# Fitting a nanobody to a T9SS sorting domain

How do you grip a surface where oily side chains and polar backbone lie side by side? Covering the first is usually favorable, but burying the second costs hydrogen bonds to water. That was the problem posed by a patch of loops and strands on our target, a T9SS type A sorting domain-containing protein from Chitinophagaceae.

Here was the target sequence: MVKVVRFYPNPASSFINFEFKETRLADFSFKVFNFIGKKVLEINNLTPRTVVNLNDYFRGVYIFQLTDRSGKVVESGKFQVVK

And here was the starting nanobody: QVQLVESGGGLVQAGGSLRLSCAVSGRTFSKYVIGWFRQAPGKEREFVAGINLSMDVSYVADSAKGRFTISRDNAKNSVYLQMDSLKPEDTALYYCAAVRPGSKAGGSLEDSFDYWGQGTQVTVSS

Folding the sequences together gives this model.
Amino acid sequence: MVKVVRFYPNPASSFINFEFKETRLADFSFKVFNFIGKKVLEINNLTPRTVVNLNDYFRGVYIFQLTDRSGKVVESGKFQVVK
Amino acid sequence: QVQLVESGGGLVQAGGSLRLSCAVSGRTFSKYVIGWFRQAPGKEREFVAGINLSMDVSYVADSAKGRFTISRDNAKNSVYLQMDSLKPEDTALYYCAAVRPGSKAGGSLEDSFDYWGQGTQVTVSS
């Protein structure tokens, strides 16, 4: 299994980087959910790297999902926000 | 509507182990977010561990990290808190709680939990 999403740091405090090892980024979208399942980020026009500011995020666990055009989750993972 | 029934509390010596159970009644067990909270006398209630059953993701608070494990048994509609290496400071009333499906996120994590059990006492002697 080839991982497309690199993310760092983890745990993260003020920011987190998401890097996408995929040549056809237009075919995918990226979402982040808080622990209770509410979507807190959605990116439909991916670039190879995105930095997300976490200052307004509560500490805790977050789940990311990379989905294809059909809505199928092709990769997921979790990261922790610390303060 | 959902009902939460805790069990498994008791008296244990420091260094010992206990497993708490939270039986979740009602439809749609796998759609809940279940959390364990605890409250010691004179202290504010604090989050201990939680599991998002629909996303199959769990989280353990720093105070319990490495010592407590949260898990599920779908056949019994139950969530478990395995507590190892118990310390006297773990003494508290432990509550199981659930987030209402479709609950609005915002504020503190505890504010998202709408359904609460009666609690089960854990006492750790030195």

All structures and binding effects that follow were computed, and none were measured. A script chose the substitutions, building each candidate on the best design so far, the current lead. Numbering runs sequentially along each chain and follows no antibody scheme.

## 1. N52S

We began with N52S in the binder's CDR2 loop, where Asn52 hydrogen-bonded to the backbone of target Phe35. The candidate was predicted to perform worse than the starting design, which remained the current lead. No reliable binding pose emerged. Serine may have been too short to make the same bond.

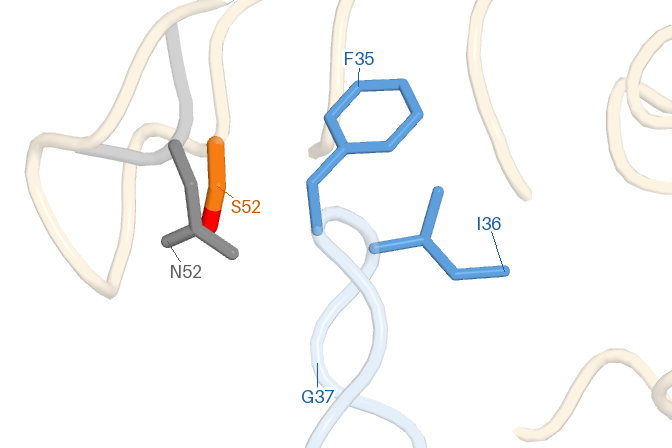
N52S beside target Phe35, Ile36 and Gly37, with the old side chain gray, the new one orange and target residues blue. These views use one predicted model apiece and draw its polar contacts as dashes; the text goes by what most predictions agree on, which may be fewer bonds.

## 2. I51V+P101G

Next came I51V+P101G. Binder Ile51 in CDR2 only grazed target Phe35, and Pro101 in CDR3 had no lasting contact. Predicted affinity improved, making this the current lead. Both new residues made only marginal contact, but binder Gly102 gained a backbone-to-backbone hydrogen bond with target Ile36, while binder Ala105 left that residue. Removing proline may have freed the loop, although neither substitution was tested alone.

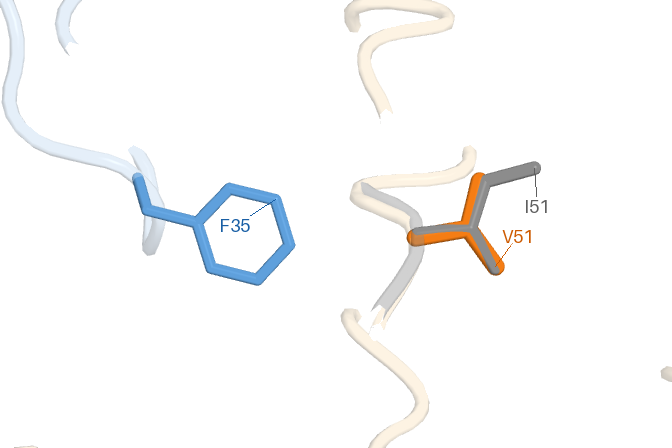
I51V beside target Phe35.

## 3. V33G

V33G removed the side chain of binder Val33 in CDR1, which rested against target Phe35 and Ile36. Incorporating it sharply reduced predicted affinity, and it was dropped. The binder could no longer be placed with confidence. Glycine probably left a gap beside two hydrophobic target side chains.

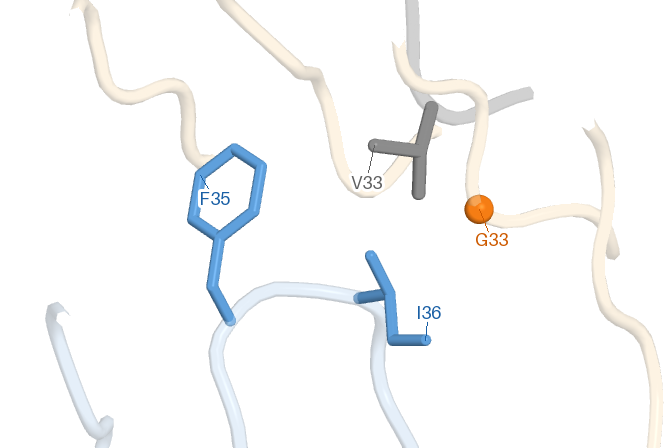
V33G with target Phe35 and Ile36.

## 4. M55F

M55F changed binder Met55 in CDR2, which lay against target Phe33 and Ile63. With it, the binder was predicted to hold the target more firmly, and this became the current lead. Phe55 kept both contacts and reached target Gln65, while binder Val57 picked up target Lys78. A flat, rigid ring plausibly covered these strands better than a flexible chain.

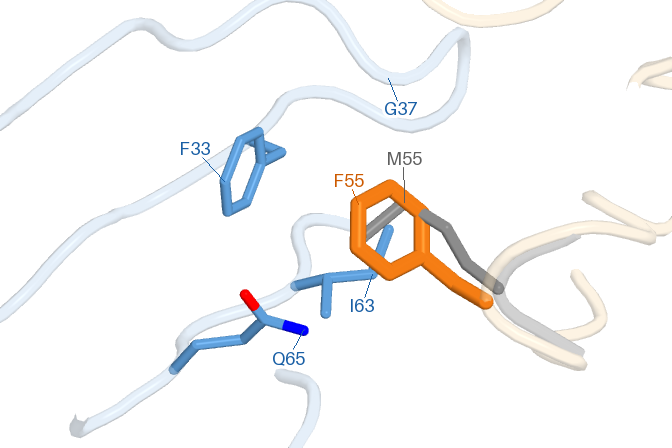
M55F among target Phe33, Gly37, Ile63 and Gln65.

## 5. S112I

S112I enlarged binder Ser112 in CDR3, which touched target Ile36. The candidate was predicted to perform far worse than the current lead and was set aside. Ile112 still met Ile36, and binder Phe55 gained target Gly37. However, binder Val57 and Ser58 both lost target Lys78, and binder Asp62 lost its salt bridge to target Arg59. The added bulk may have shifted the whole binder.

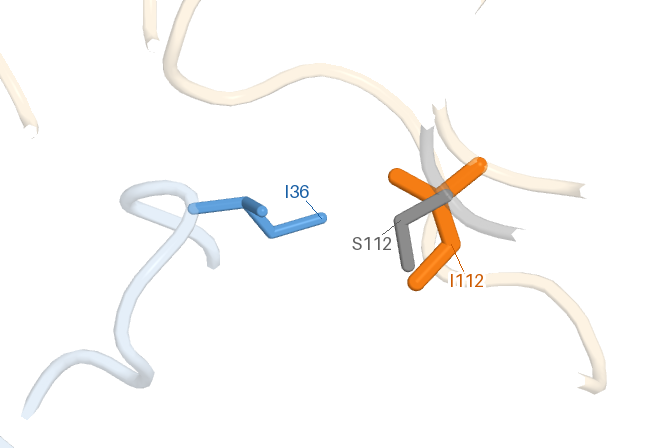
S112I next to target Ile36.

## 6. S58I+Y59I

S58I+Y59I altered two CDR2 neighbors. Binder Ser58 made a backbone hydrogen bond with target Lys78, and binder Tyr59 covered target Phe35, Gly60 and Val61. Computed affinity worsened greatly, so the current lead stayed. The hydrogen bond and the Gly60 contact disappeared, although binder Asn52 and Val57 gained packing against target Phe35. Either loss could have mattered.

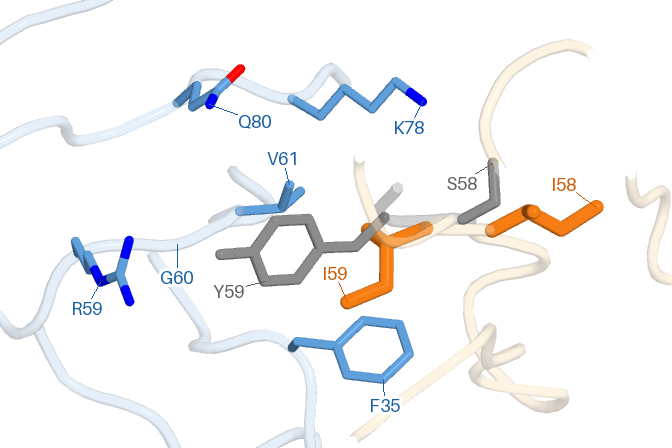
S58I+Y59I with target Phe35, Gly60, Val61 and Lys78 among the residues drawn.

## 7. G101Q

G101Q gave a side chain to binder Gly101, which had only brushed target Ile36. Incorporating it raised predicted affinity, and the candidate became the current lead. Gln101 settled against target Gly37. Glycine leaves its backbone accessible, which probably gave the long glutamine a surface to rest on.

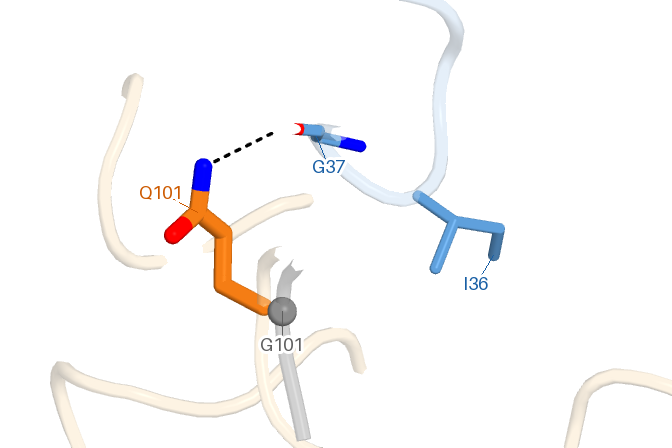
G101Q near target Ile36 and Gly37.

## 8. N52Y

N52Y put an aromatic ring in place of binder Asn52, the partner of the target's Phe35 backbone. The binder was predicted to hold the target far less firmly, and the substitution was discarded. There was no dependable pose to inspect, but tyrosine was probably too large to preserve that hydrogen bond.

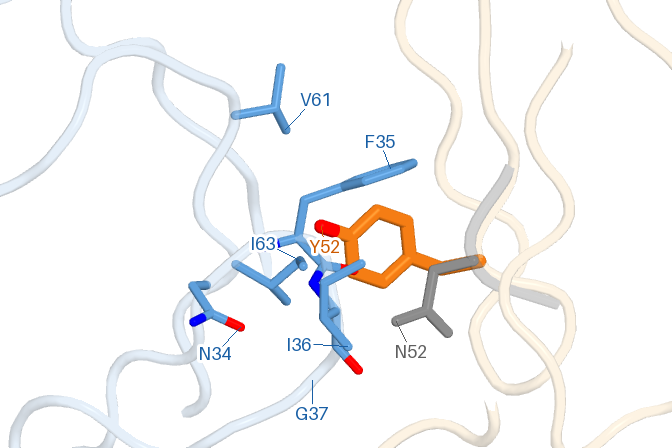
N52Y laid onto the earlier design's pose, with target Asn34 to Gly37, Val61 and Ile63.

## 9. F55Y

F55Y added a hydroxyl to binder Phe55, which at this point contacted target Phe33 and Ile63. The candidate was predicted to perform worse than the current lead, so phenylalanine stayed. Tyr55 kept both contacts, but binder Gln101 lost target Gly37. Accommodating a polar group at this hydrophobic patch may have disturbed the fit nearby.

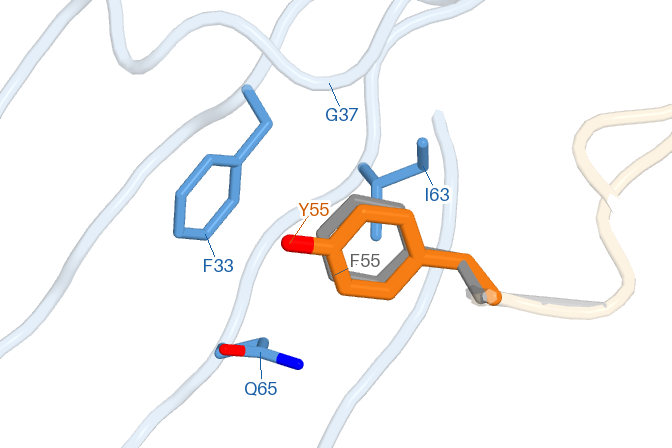
F55Y among target Phe33, Gly37, Ile63 and Gln65.

## 10. F55M

F55M restored the original methionine where binder Phe55 met target Phe33 and Ile63. Modelled affinity worsened, and the current lead was kept. Met55 reached the same two residues, but binder Ser58 lost its backbone hydrogen bond with target Lys78. The ring had now been favored in both directions, perhaps because it steadied CDR2 on the strands.

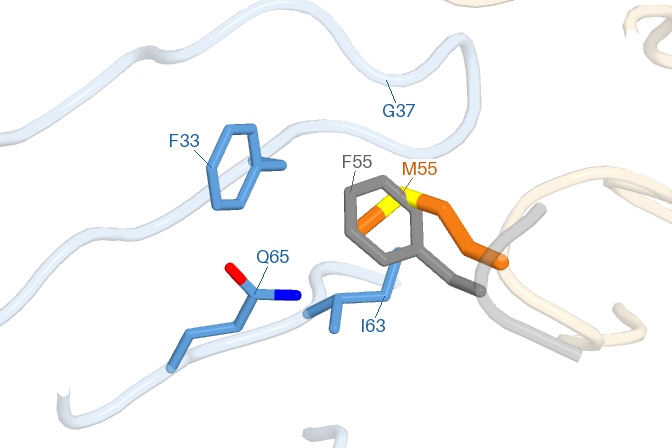
F55M with target Phe33, Gly37, Ile63 and Gln65.

## 11. N52L+K104Q

N52L+K104Q replaced binder Asn52, bonded to the target's Phe35 backbone, and Lys104 in CDR3, which had no persistent contact. Incorporating the pair cut predicted affinity steeply, and neither was retained. No trustworthy pose was found. Leucine is close to asparagine in size, but its side chain cannot hydrogen-bond, making it the likelier cause, though K104Q could not be excluded.

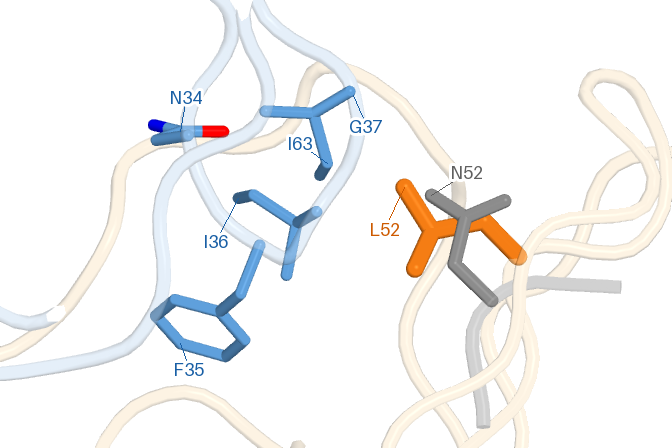
N52L with target Asn34 to Gly37 and Ile63.

## 12. L109I+F113Y

L109I+F113Y changed binder Leu109 and Phe113, two CDR3 residues that leaned on target Ile36. The binder was expected to hold the target less firmly, so both originals stayed. Ile109 had no stable contact, and Tyr113 merely skimmed target Phe35. Together, a moved branch and an added hydroxyl apparently loosened the enclosure around Ile36.

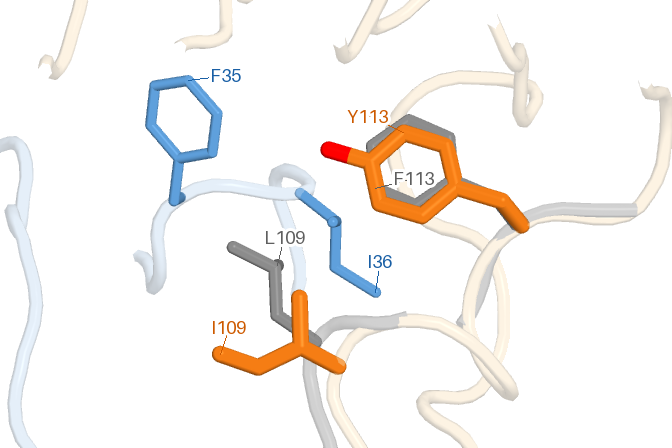
L109I+F113Y beside target Phe35 and Ile36.

## 13. F55L+L109Y

F55L+L109Y removed a ring at binder Phe55, over target Phe33 and Ile63, and added one at binder Leu109, against target Ile36. The candidate was predicted to perform far worse than the current lead and was dropped. Leu55 kept both partners, while Tyr109 moved to target Phe35. Thinner coverage of the strands, the lost Ile36 contact or both may have been responsible.

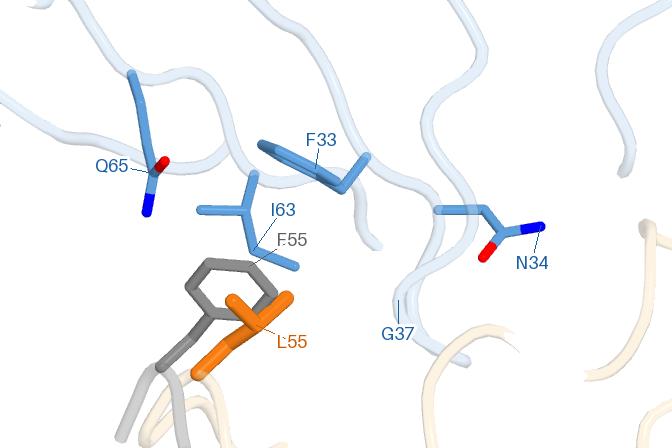
F55L among target Phe33, Asn34, Gly37, Ile63 and Gln65.

## 14. V57F

V57F enlarged binder Val57 in CDR2, which sat against target Ile63 and Lys78. Predicted affinity worsened greatly, and valine stayed. Phe57 met target Phe35 and Val61 instead, binder Phe55 gained target Gly37, and binder Ser58 lost its bond with Lys78. The ring probably did not fit the space that valine had occupied.

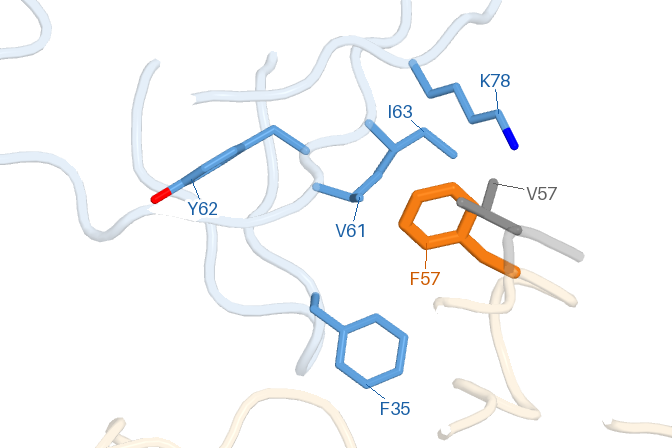
V57F with target Phe35, Val61, Tyr62, Ile63 and Lys78.

## 15. Q101P

Q101P brought back the starting proline at binder Gln101, which lay on target Gly37. Incorporating it reduced predicted affinity, so glutamine was retained. Pro101 made no sustained contact, and target Ile36 lost both its hydrogen bond with binder Gly102 and its packing against binder Leu109 and Phe113. Proline's constrained backbone seemed to affect much of CDR3.

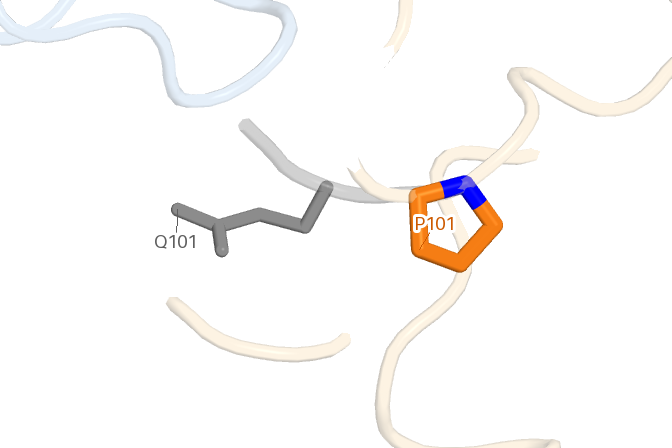
Q101P with the old binder laid onto the new pose and no target residue close enough to draw.

## 16. Q101H+G102Q

Q101H+G102Q replaced binder Gln101, resting on target Gly37, and binder Gly102, bonded backbone to backbone with target Ile36. The binder was predicted to hold the target far less firmly, and the current lead stood. His101 had no regular contact, Gln102 touched Ile36 without the hydrogen bond, and binder Asn52 gained packing on target Phe35. That bond may have required glycine's flexibility, but the two effects were not separated.

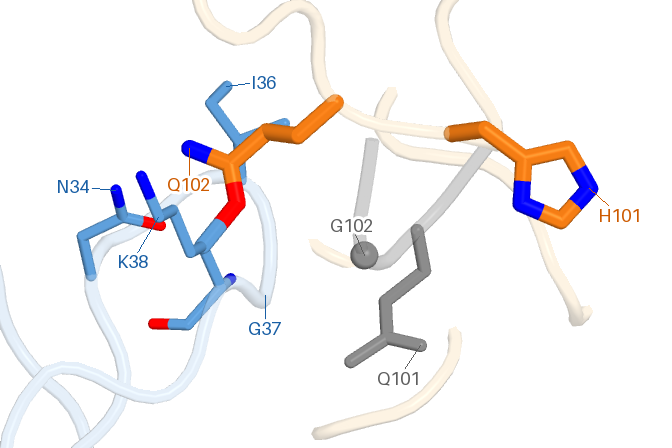
Q101H+G102Q with the old binder laid onto the new pose, near target Asn34, Ile36, Gly37 and Lys38.

## What the predictions favored

The best design overall was candidate 7: QVQLVESGGGLVQAGGSLRLSCAVSGRTFSKYVIGWFRQAPGKEREFVAGVNLSFDVSYVADSAKGRFTISRDNAKNSVYLQMDSLKPEDTALYYCAAVRQGSKAGGSLEDSFDYWGQGTQVTVSS

It carried I51V+M55F+P101Q relative to the start and was predicted to bind far better, with moderate confidence in the modelled interface.

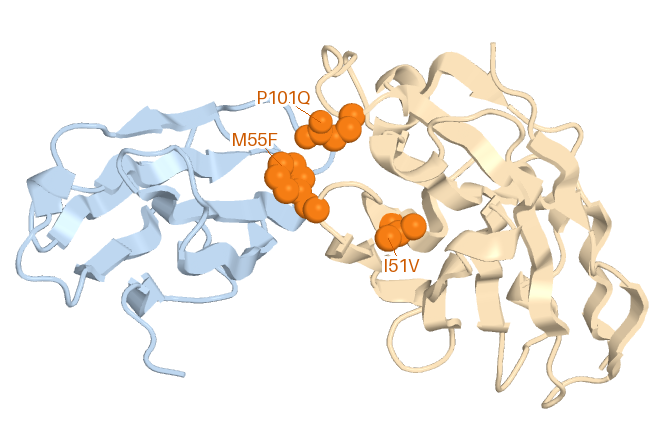
The whole final complex, with the target pale blue, the binder pale orange and side chains that differ from the start as orange spheres.

So what did this target want? At its loop, the predictions favored close packing around Phe35 and Ile36. Binder Val33 touched both, and binder Val99, Leu109, Phe113 and a small Ser112 surrounded Ile36. The loop's backbone found hydrogen-bond partners in binder Asn52 and Gly102, while glutamine at binder position 101 covered target Gly37.

Along the strands, the predictions favored a nonpolar ring at binder position 55, over target Phe33 and Ile63, and a compact valine at 57. Binder Tyr59 spanned target Phe35, Gly60 and Val61, while binder Ser58 and the framework's Lys65 hydrogen-bonded to target Lys78 and Gln80, respectively.

On the binder, the predictions argued against replacing Asn52, stripping Val33, adding a hydroxyl at 55, putting proline at 101 or adding bulk at 57 or 112. Larger hydrophobic side chains were favored only where the backbone hydrogen bonds survived.